User: The target is an HTH gntR-type domain-containing protein from Sporomusaceae.

Target sequence: MSEVVSSAGKTSLSDLAHNTLKNMLLNLELRPGSPITEIQLMETLGMSRTPIRQALHRLEQEGFVNLTPRKGWFVADISLRDIQEIFVVREALEGIAARLAAESITDDVLRELNEYMVRVSSATAPDGQEAVDPGDILHDQIFAAVDNKQMNRVLGLYGDHLRRFHIMAIRLPGRALLSYQEHCEILQALTKRDGEGAEQAMRNHIRSSKRSLFEAIVNERVVW

Starting minibinder: MSEKDKKDLKKLLKRIEFVIKFYLKSKKYSSYYGKYSGSGFNFDDAIALIAHIIIQYLKKQSKQ

Predicted complex (target, then binder):
């Protein structure tokens, strides 16, 4: 079977095509519902049809594209039902992760997170780029502190879909400020070692994020 | 340089530009969600794709 290669120039063409196309989909470079033209992908990536077709079939099995008879390949739509179902799982999993992290997260990590949140609130990033969403760092440190392999496996199952939802959300006006405030509440509960408070703050954050995303989609305010 | 050679070189440069811009955008959008699903477009992926693009260009030139 194809080998997984960790260095440049050793990745199989099918794997390289799959990874590239998947990341184009996850980054919303290929818009949900839009057609995918094999010839354009071949031209863009400098690849023959075979690795492109292999990648598209893998992506279909993963639910990111659909082959429509006589019309070709299309990017799968983002369904409101998928969002609702995934956010229920997310709320439960990440809520409990925050409760557990209140016990296991180290004081050093808490100090670093608190310092980071202050920097984001008061300034542009040091290199003049727009400040990065601080929530990714908080969520990552929570899961790292819990270090539960089964929770990590569950996160991995929906993580690709959630990446698209995250990118949609950070493009919504006002969502970044709300997320910052919600993350501060989670961090405050972690700092107090208040497991119940941390869980509730995380659940509130996830429900708030879902609401913002639903309203944006329903009102056609999503920026692609 | 022939007109064909100029077109082939422009195509090579456009493909490389695409990979670099895509890497930079993917790096900006990287998130913890991809860490656990195993997805992401890192520097090694960008180098592998660029290397492939260059090799295909060189093969086309040697056939002429």
């Amino acid at each position: 079977m194809s080998e997984v290669v960790s260095s440049a120039g050793k990745t199989s063409l099918s794997d390289l095509a799959h990874n590239t196309l998947k990341n184009m989909l996850l980054n919303l470079e290929l818009r949900p519902g839009s057609p995918i033209t094999e010839i354009q992908l071949m031209e863009t990536l400098g690849m023959s049809r075979t690795p492109i077709r292999q990648a598209l079939h893998r992506l279909e099995q993963e639910g990111f594209v659909n082959l429509t008879p006589r019309k070709g390949w299309f990017v799968a739509d983002i369904s409101l039902r998928d969002i609702q179902e995934i956010f229920v799982v997310r709320e439960a999993l990440e809520g409990i992760a925050a409760r557990l992290a209140a016990e296991s997260i180290t004081d050093d990590v808490l100090r670093e997170l608190n310092e980071y949140m202050v920097r984001v609130s008061s300034a542009t990033a040091p290199d003049g780029q727009e400040a990065v969403d601080p929530g990714d760092i908080l969520h990552d440190q929570i899961f790292a502190a819990v270090d539960n392999k089964q929770m990590n496996r569950v996160l991995g199952l929906y993580g690709d879909h959630l990446r698209r939802f995250h990118i949609m959300a950070i493009r919504l006006p006002g969502r970044a400020l709300l997320s910052y405030q919600e993350h501060c509440e989670i961090l405050q509960a972690l700092t107090k070692r208040d497991g119940e408070g941390a869980e509730q703050a995380m659940r509130n954050h996830i429900r708030s994020s879902k609401r913002s995303l639903f309203e944006a989609i329903v009102n056609e305010r999503v920026v692609w | 340089m022939s007109e064909k050679d100029k077109k082939d070189l422009k195509k090579l440069l456009k493909r490389i530009e695409f990979v670099i811009k895509f890497y930079l955008k993917s790096k900006k959008y990287s998130s913890y969600y991809g860490k656990y699903s195993g997805s992401g477009f890192n520097f090694d992926d960008a180098i592998a794709l660029i290397a492939h693009i260059i090799i295909q260009y060189l093969k086309k030139q040697s056939k002429q």

All structures and binding changes here are computed predictions, not experimental observations.

True or false: Ser39Asp in the binder weakens binding.

Reply: True, it is predicted to bind more weakly. The binder's loop serine hydrogen-bonds to target Asp160, while aspartate finds no lasting partner, plausibly because the two negative charges repel. The starting design remains the reference.

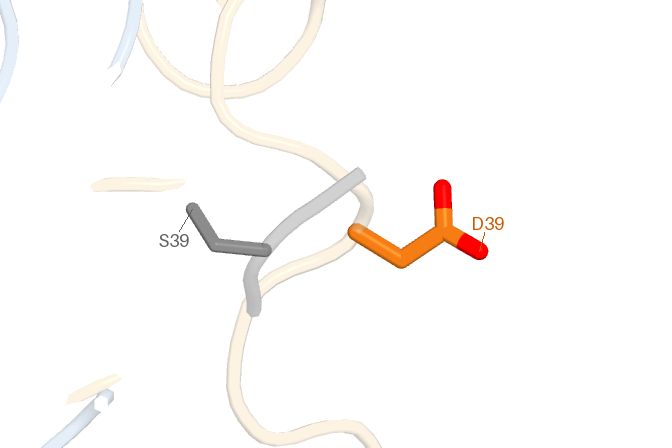
Ser39Asp, with the old side chain gray and the new one orange; target residues, blue in the close-ups, are too distant to appear here. Only one of the repeated predictions is pictured each time, with dashes for its possible hydrogen bonds; the text goes by what most predictions agree on, which may be fewer bonds.

User: Rate Tyr33Ile with Gly40Ala as positive, negative or null for affinity.

Reply: Negative, the predictions say. In the first helix, isoleucine keeps tyrosine's contacts with target Gly159, Leu162 and Arg163, but loses His166 and the hydrogen bond to Arg90. In the loop, the backbone at 40 still bonds to target Asn19 but no longer to Asn23. Either replacement could be responsible, and neither is kept.

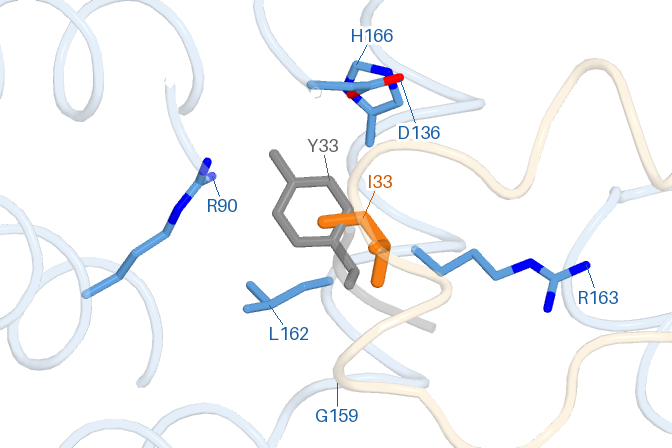
Tyr33Ile near target Arg90, Leu162, Arg163 and His166.

User: Does Phe41Leu with Asp44Asn improve binding, or is it a liability?

Reply: It's a large predicted liability. The loop's Phe41 lies against target Thr20 and Asn23, while Asp44, in the second helix, has no stable target contact. The variant cannot be placed reliably on the target, so there are no new contacts to explain the loss. Both are dropped.

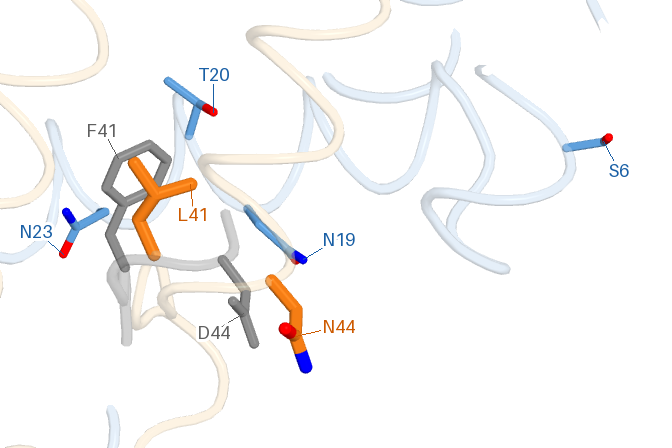
Phe41Leu and Asp44Asn with target Ser6, Asn19, Thr20 and Asn23.

User: Is Lys25Ile tolerated without loss of affinity?

Reply: No, predicted affinity falls. This first-helix lysine forms a salt bridge with target Glu29, whereas isoleucine only rests against Asn27. A long, charged side chain probably suits this polar patch better, and lysine stays.

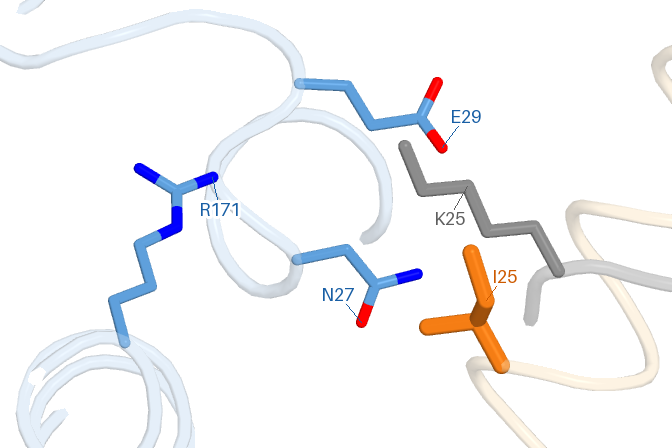
Lys25Ile beside target Asn27, Glu29 and Arg171.

User: True or false: Tyr33Thr with Tyr36Thr makes a weaker binder.

Reply: True, much weaker in the model. Binder Tyr33 reaches target Arg90 and the surface around Leu162, while Tyr36 covers Phe143, Asn152 and Leu155. With both threonines, no trustworthy complex emerges. Two short, branched side chains may cover too little surface or destabilize the helix. The reference stands.

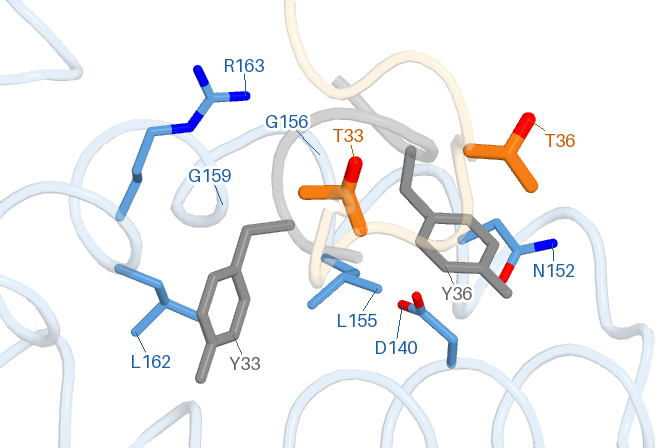
Tyr33Thr and Tyr36Thr near target Asn152, Leu155, Leu162 and Arg163.

User: How does Arg15Asn with Phe22Leu rate: positive, negative or null?

Reply: Positive, by prediction. Both lie in the first helix. Asn15 gives up arginine's salt bridge with target Glu43 and its contact with Gly46, but keeps the hydrogen bond to Glu43's backbone and touches Thr44. Leu22 keeps target Asn23 and Met24 and trades Glu29 for Thr20. Binder Lys28 and Tyr29 also gain hydrogen bonds to target Asp133. The smaller side chains may let the helix settle better, though neither can be credited alone. This becomes the reference.

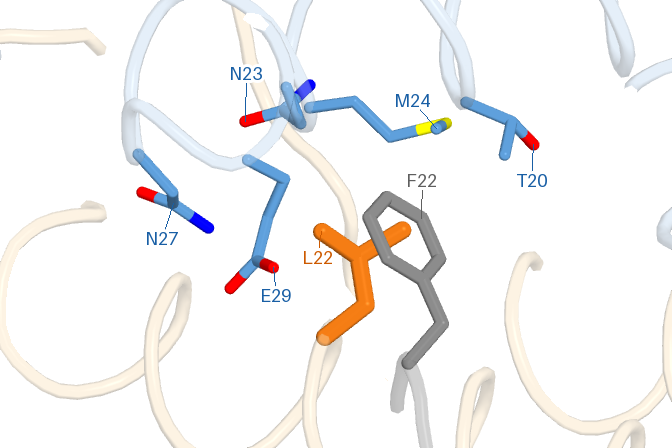
Phe22Leu among target Thr20, Asn23, Met24 and Glu29.

User: Is Tyr29Asn with Gly34Ser an improvement or a liability?

Reply: Neither; it's computed to be neutral. Asn29 loses tyrosine's hydrogen bond to target Asp133 and most of its packing, but keeps Ile167 and bonds to Asn27. Ser34 bonds to target Arg163, which glycine only grazes. These first-helix gains and losses may cancel, and the reference is unchanged.

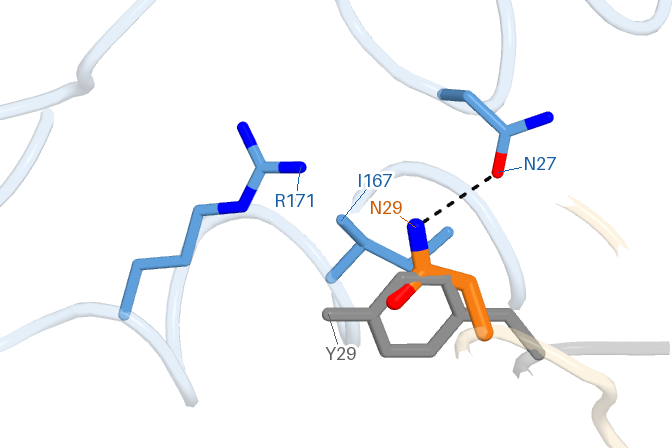
Tyr29Asn with target Asn27, Ile167 and Arg171.

User: Can the binder take Lys11Gln without losing affinity?

Reply: Yes, predicted affinity is about the same. Early in the first helix, lysine's salt bridge with target Glu43 gives way to a glancing contact, suggesting that this charge pair adds little. The replacement is not adopted.

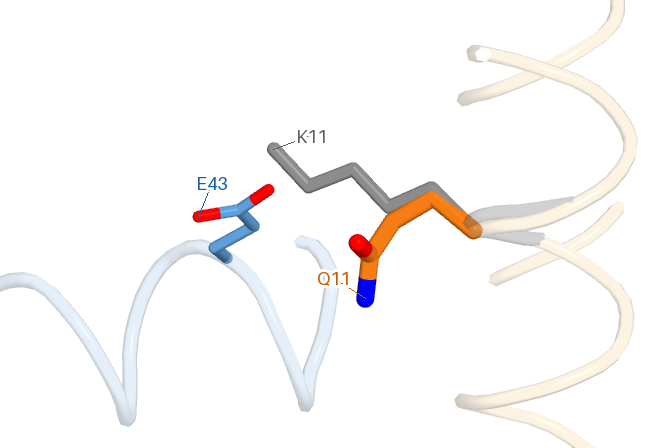
Lys11Gln beside target Glu43.

User: True or false: Leu22Ile with Ala51Leu weakens binding.

Reply: True, weaker binding is expected. Of Leu22's target partners, Thr20, Asn23 and Met24, isoleucine keeps only Met24. In the second helix, Ala51 just brushes target Met1, and leucine holds no contact. Branching near the backbone may fit poorly at 22, but the pair leaves that uncertain. Both are dropped.

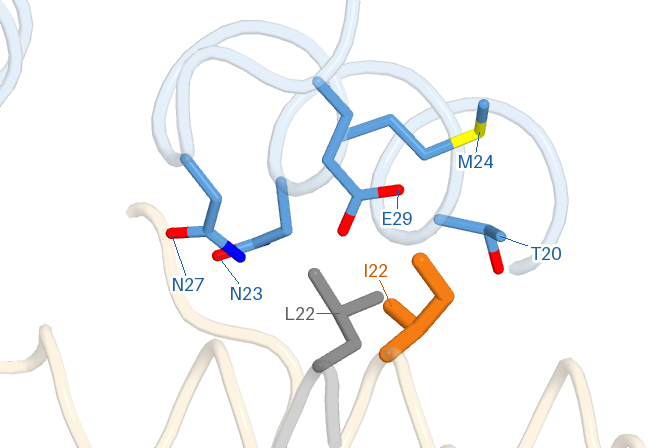
Leu22Ile near target Thr20, Asn23 and Met24.

User: Rate Ser31Gly with Tyr33Ala: positive, negative or null?

Reply: Null, most likely, on the predictions. Gly31 loses serine's hydrogen bond to target Asp136. Ala33 loses target Arg90, Asp136 and Arg163, but touches Gly159 and Leu162. Binder Lys28 gains a backbone bond to target Asp136, which may compensate. Tyrosine at 33 seems dispensable here, so lost bulk alone may not explain the isoleucine and threonine results. The reference stays.

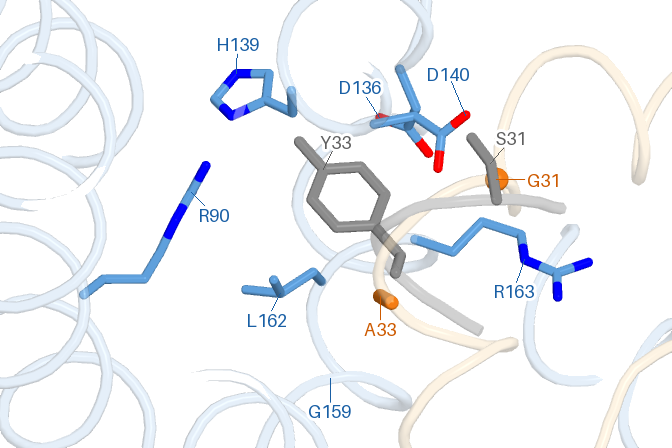
Tyr33Ala and Ser31Gly near target Arg90, Asp136, Asp140 and Leu162.

User: Does Lys59Glu help binding or hurt it?

Reply: Neither, in the model. Late in the second helix, neither side chain has a persistent target contact, which probably explains why reversing the charge matters little. It is not carried forward.

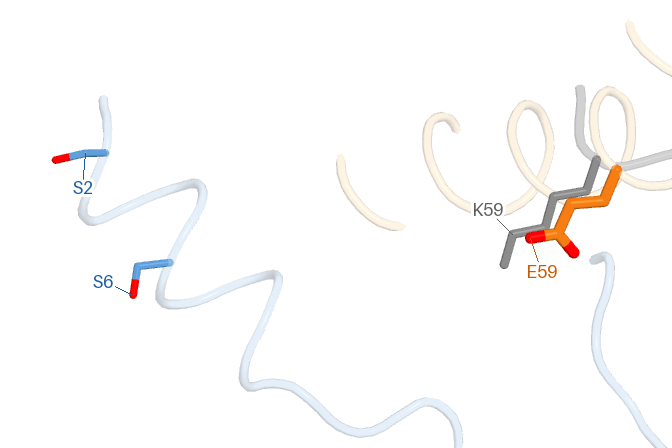
Lys59Glu with target Ser2 and Ser6.

User: Is Tyr32Arg with Phe41Val tolerated?

Reply: Yes, with predicted affinity essentially unchanged. Binder Tyr32 bonds to target Glu94 and nestles among Asp136, His139, Asp140, Phe143 and Leu155. Arginine keeps Asp136, forms a salt bridge with Asp133 and bonds to His166, though it approaches the like-charged Arg90. Val41 loses phenylalanine's contacts with target Asn19, Thr20 and Asn23. New polar contacts may offset the lost packing. Neither is kept.

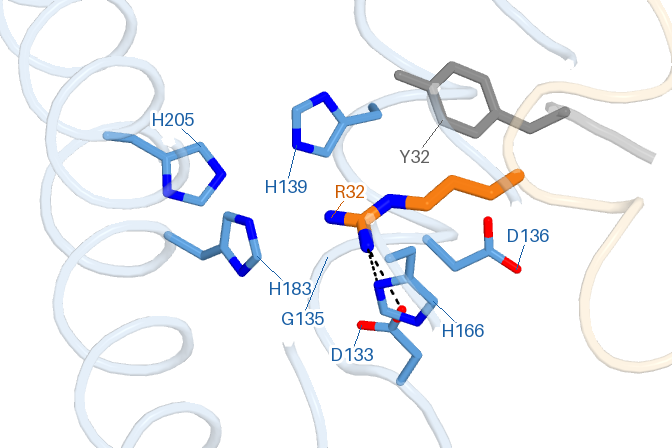
Tyr32Arg near target Asp133, Asp136, His139 and His166.

User: True or false: Lys25Asn with Gln56Tyr gives a weaker binder.

Reply: True, and the predicted loss is large. In this reference Lys25 leans on target Asn27, which asparagine scarcely reaches. In the second helix, Tyr56 touches target Gly46 just as glutamine does. These modest differences don't explain so steep a drop. Both are discarded.

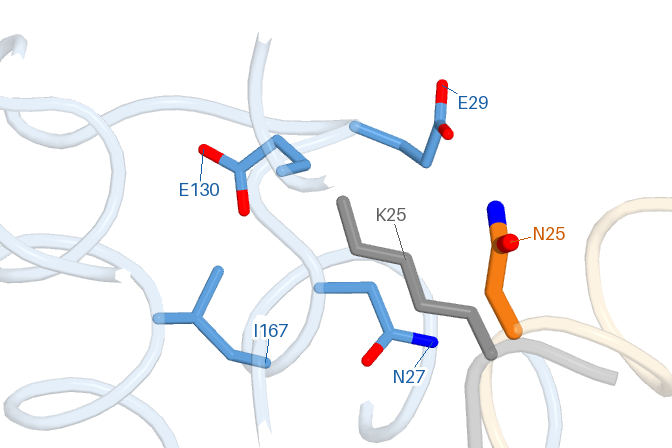
Lys25Asn near target Asn27 and Glu29.

User: Is Tyr32Phe with Leu49Ala positive, negative or null?

Reply: Negative, as modelled. Phe32 preserves the ring's packing but lacks the hydroxyl that bonds to target Glu94. In the second helix, Ala49 keeps target Leu16 but falls short of Thr20 and Leu45. The missing bond or the thinner hydrophobic contact could account for it. The reference holds.

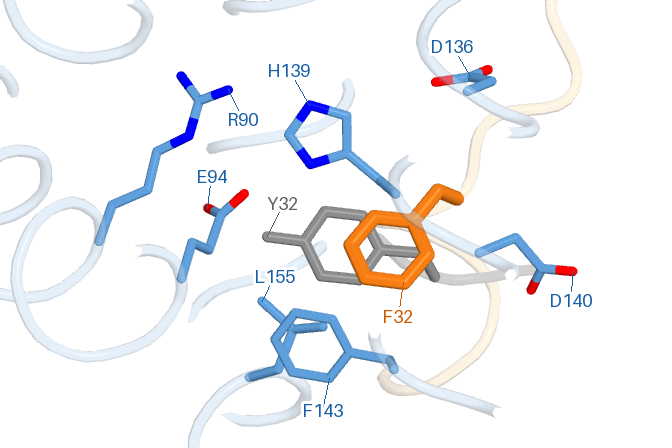
Tyr32Phe among target Glu94, Asp136, His139 and Phe143.

User: Does Tyr29Asn with Ile53Asn improve binding, or is it a liability?

Reply: It's a predicted liability. Asn29 again swaps target Asp133 for Asn27 and loses packing. In the second helix, Asn53 trades isoleucine's hydrophobic contact with target Leu45 for a bond to its backbone. Tyr29Asn is neutral alongside Gly34Ser, so either Ile53Asn costs something here or Ser34 compensates there. Neither replacement is retained.

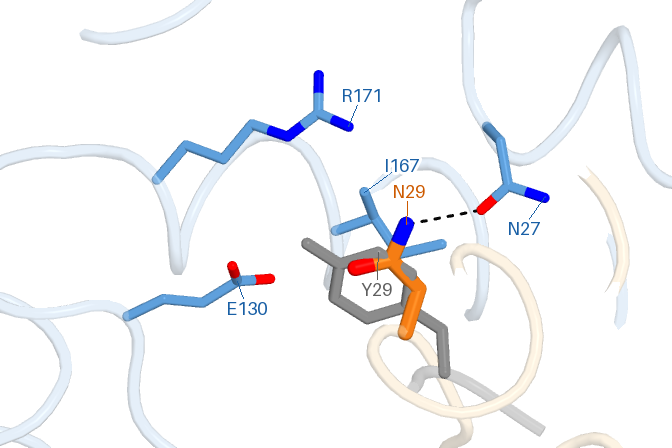
Tyr29Asn near target Asn27, Glu130 and Ile167.

User: Is Tyr36Leu tolerated without loss of affinity?

Reply: Yes, and predicted affinity even improves. Near the end of the first helix, tyrosine touches target Asn152 and Leu155, while leucine sits against Leu155 and Gly156. Binder Ser26 also gains a bond to target Arg163, and Tyr33's backbone one to Asp136. A compact hydrophobic side chain may let the helix seat more closely. This is the new reference.

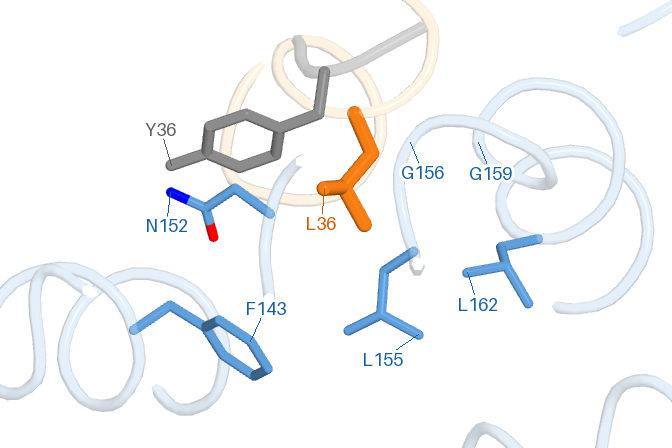
Tyr36Leu near target Asn152, Leu155 and Gly156.

User: True or false: Tyr29Phe weakens binding.

Reply: True, according to the prediction. The ring still meets target His166, Ile167 and Ile170, but the hydrogen bond to Asp133 disappears, as do bonds from binder Lys25 and Ser26 to target Asn27. A polar group seems useful at 29, where asparagine can at least find another partner. Tyrosine stays.

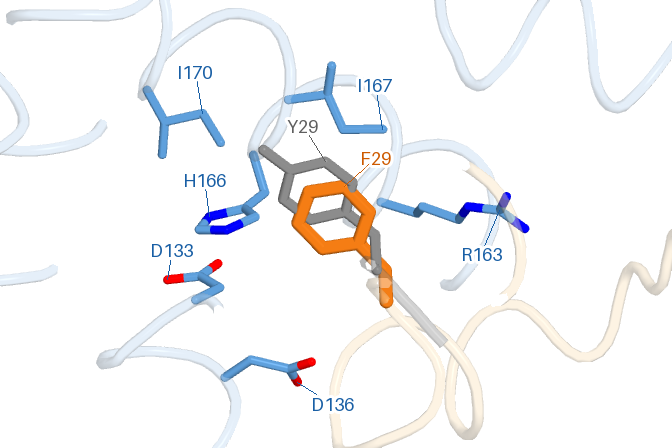
Tyr29Phe beside target Asp133, His166, Ile167 and Ile170.

User: Rate Gly40Leu with Ile53Asn for affinity.

Reply: Null, as computed. Leu40 loses glycine's backbone bond to target Asn19, and Asn53 again bonds to target Leu45's backbone in place of packing. New bonds elsewhere, including binder Tyr32 to target Glu94, may balance the losses. The reference is unchanged.

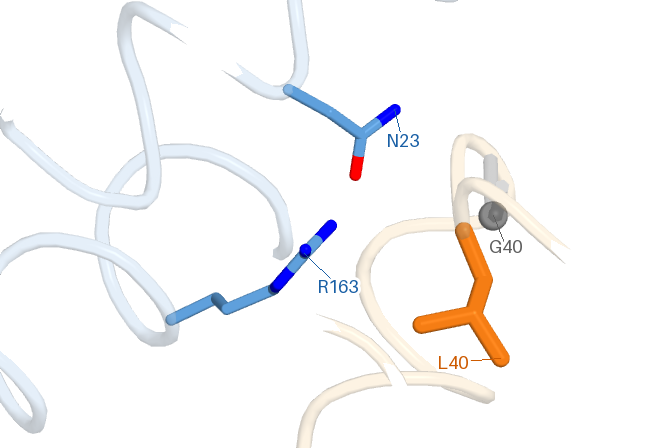
Gly40Leu near target Asn23 and Arg163.

User: Which candidate is best overall, and what does this target want?

Reply: The best carries Arg15Asn, Phe22Leu and Tyr36Leu, and is predicted to bind better than the start, with a confidently modelled interface.

Final sequence: MSEKDKKDLKKLLKNIEFVIKLYLKSKKYSSYYGKLSGSGFNFDDAIALIAHIIIQYLKKQSKQ

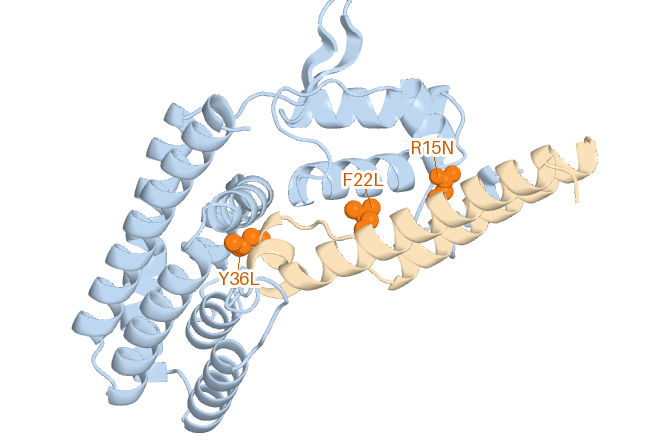
The final complex, with the target pale blue, the binder pale orange and side chains that differ from the start as orange spheres.

The predictions favor a first helix that spans two target surfaces. On one, binder Asn15 bonds to target Glu43's backbone, Phe18 and Leu22 cover Met24, and Lys25 meets Asn27. On the other, binder Tyr29 combines ring packing with a bond to target Asp133, Tyr32 and Tyr33 flank Asp136, and a compact leucine at 36 meets Leu155 and Gly156. Position 39 favors serine as a hydrogen-bond donor to target Asp160. In the second helix, hydrophobic Leu49 and Ile53 cover target Leu45, though their individual worth is unresolved.

The predictions argue against aspartate at binder position 39, isoleucine at 25 and phenylalanine at 29. The largest predicted losses come from pairs whose blame cannot be divided: Phe41Leu with Asp44Asn, Tyr33Thr with Tyr36Thr, and Lys25Asn with Gln56Tyr. Charge at binder positions 11 and 59 appears to matter little.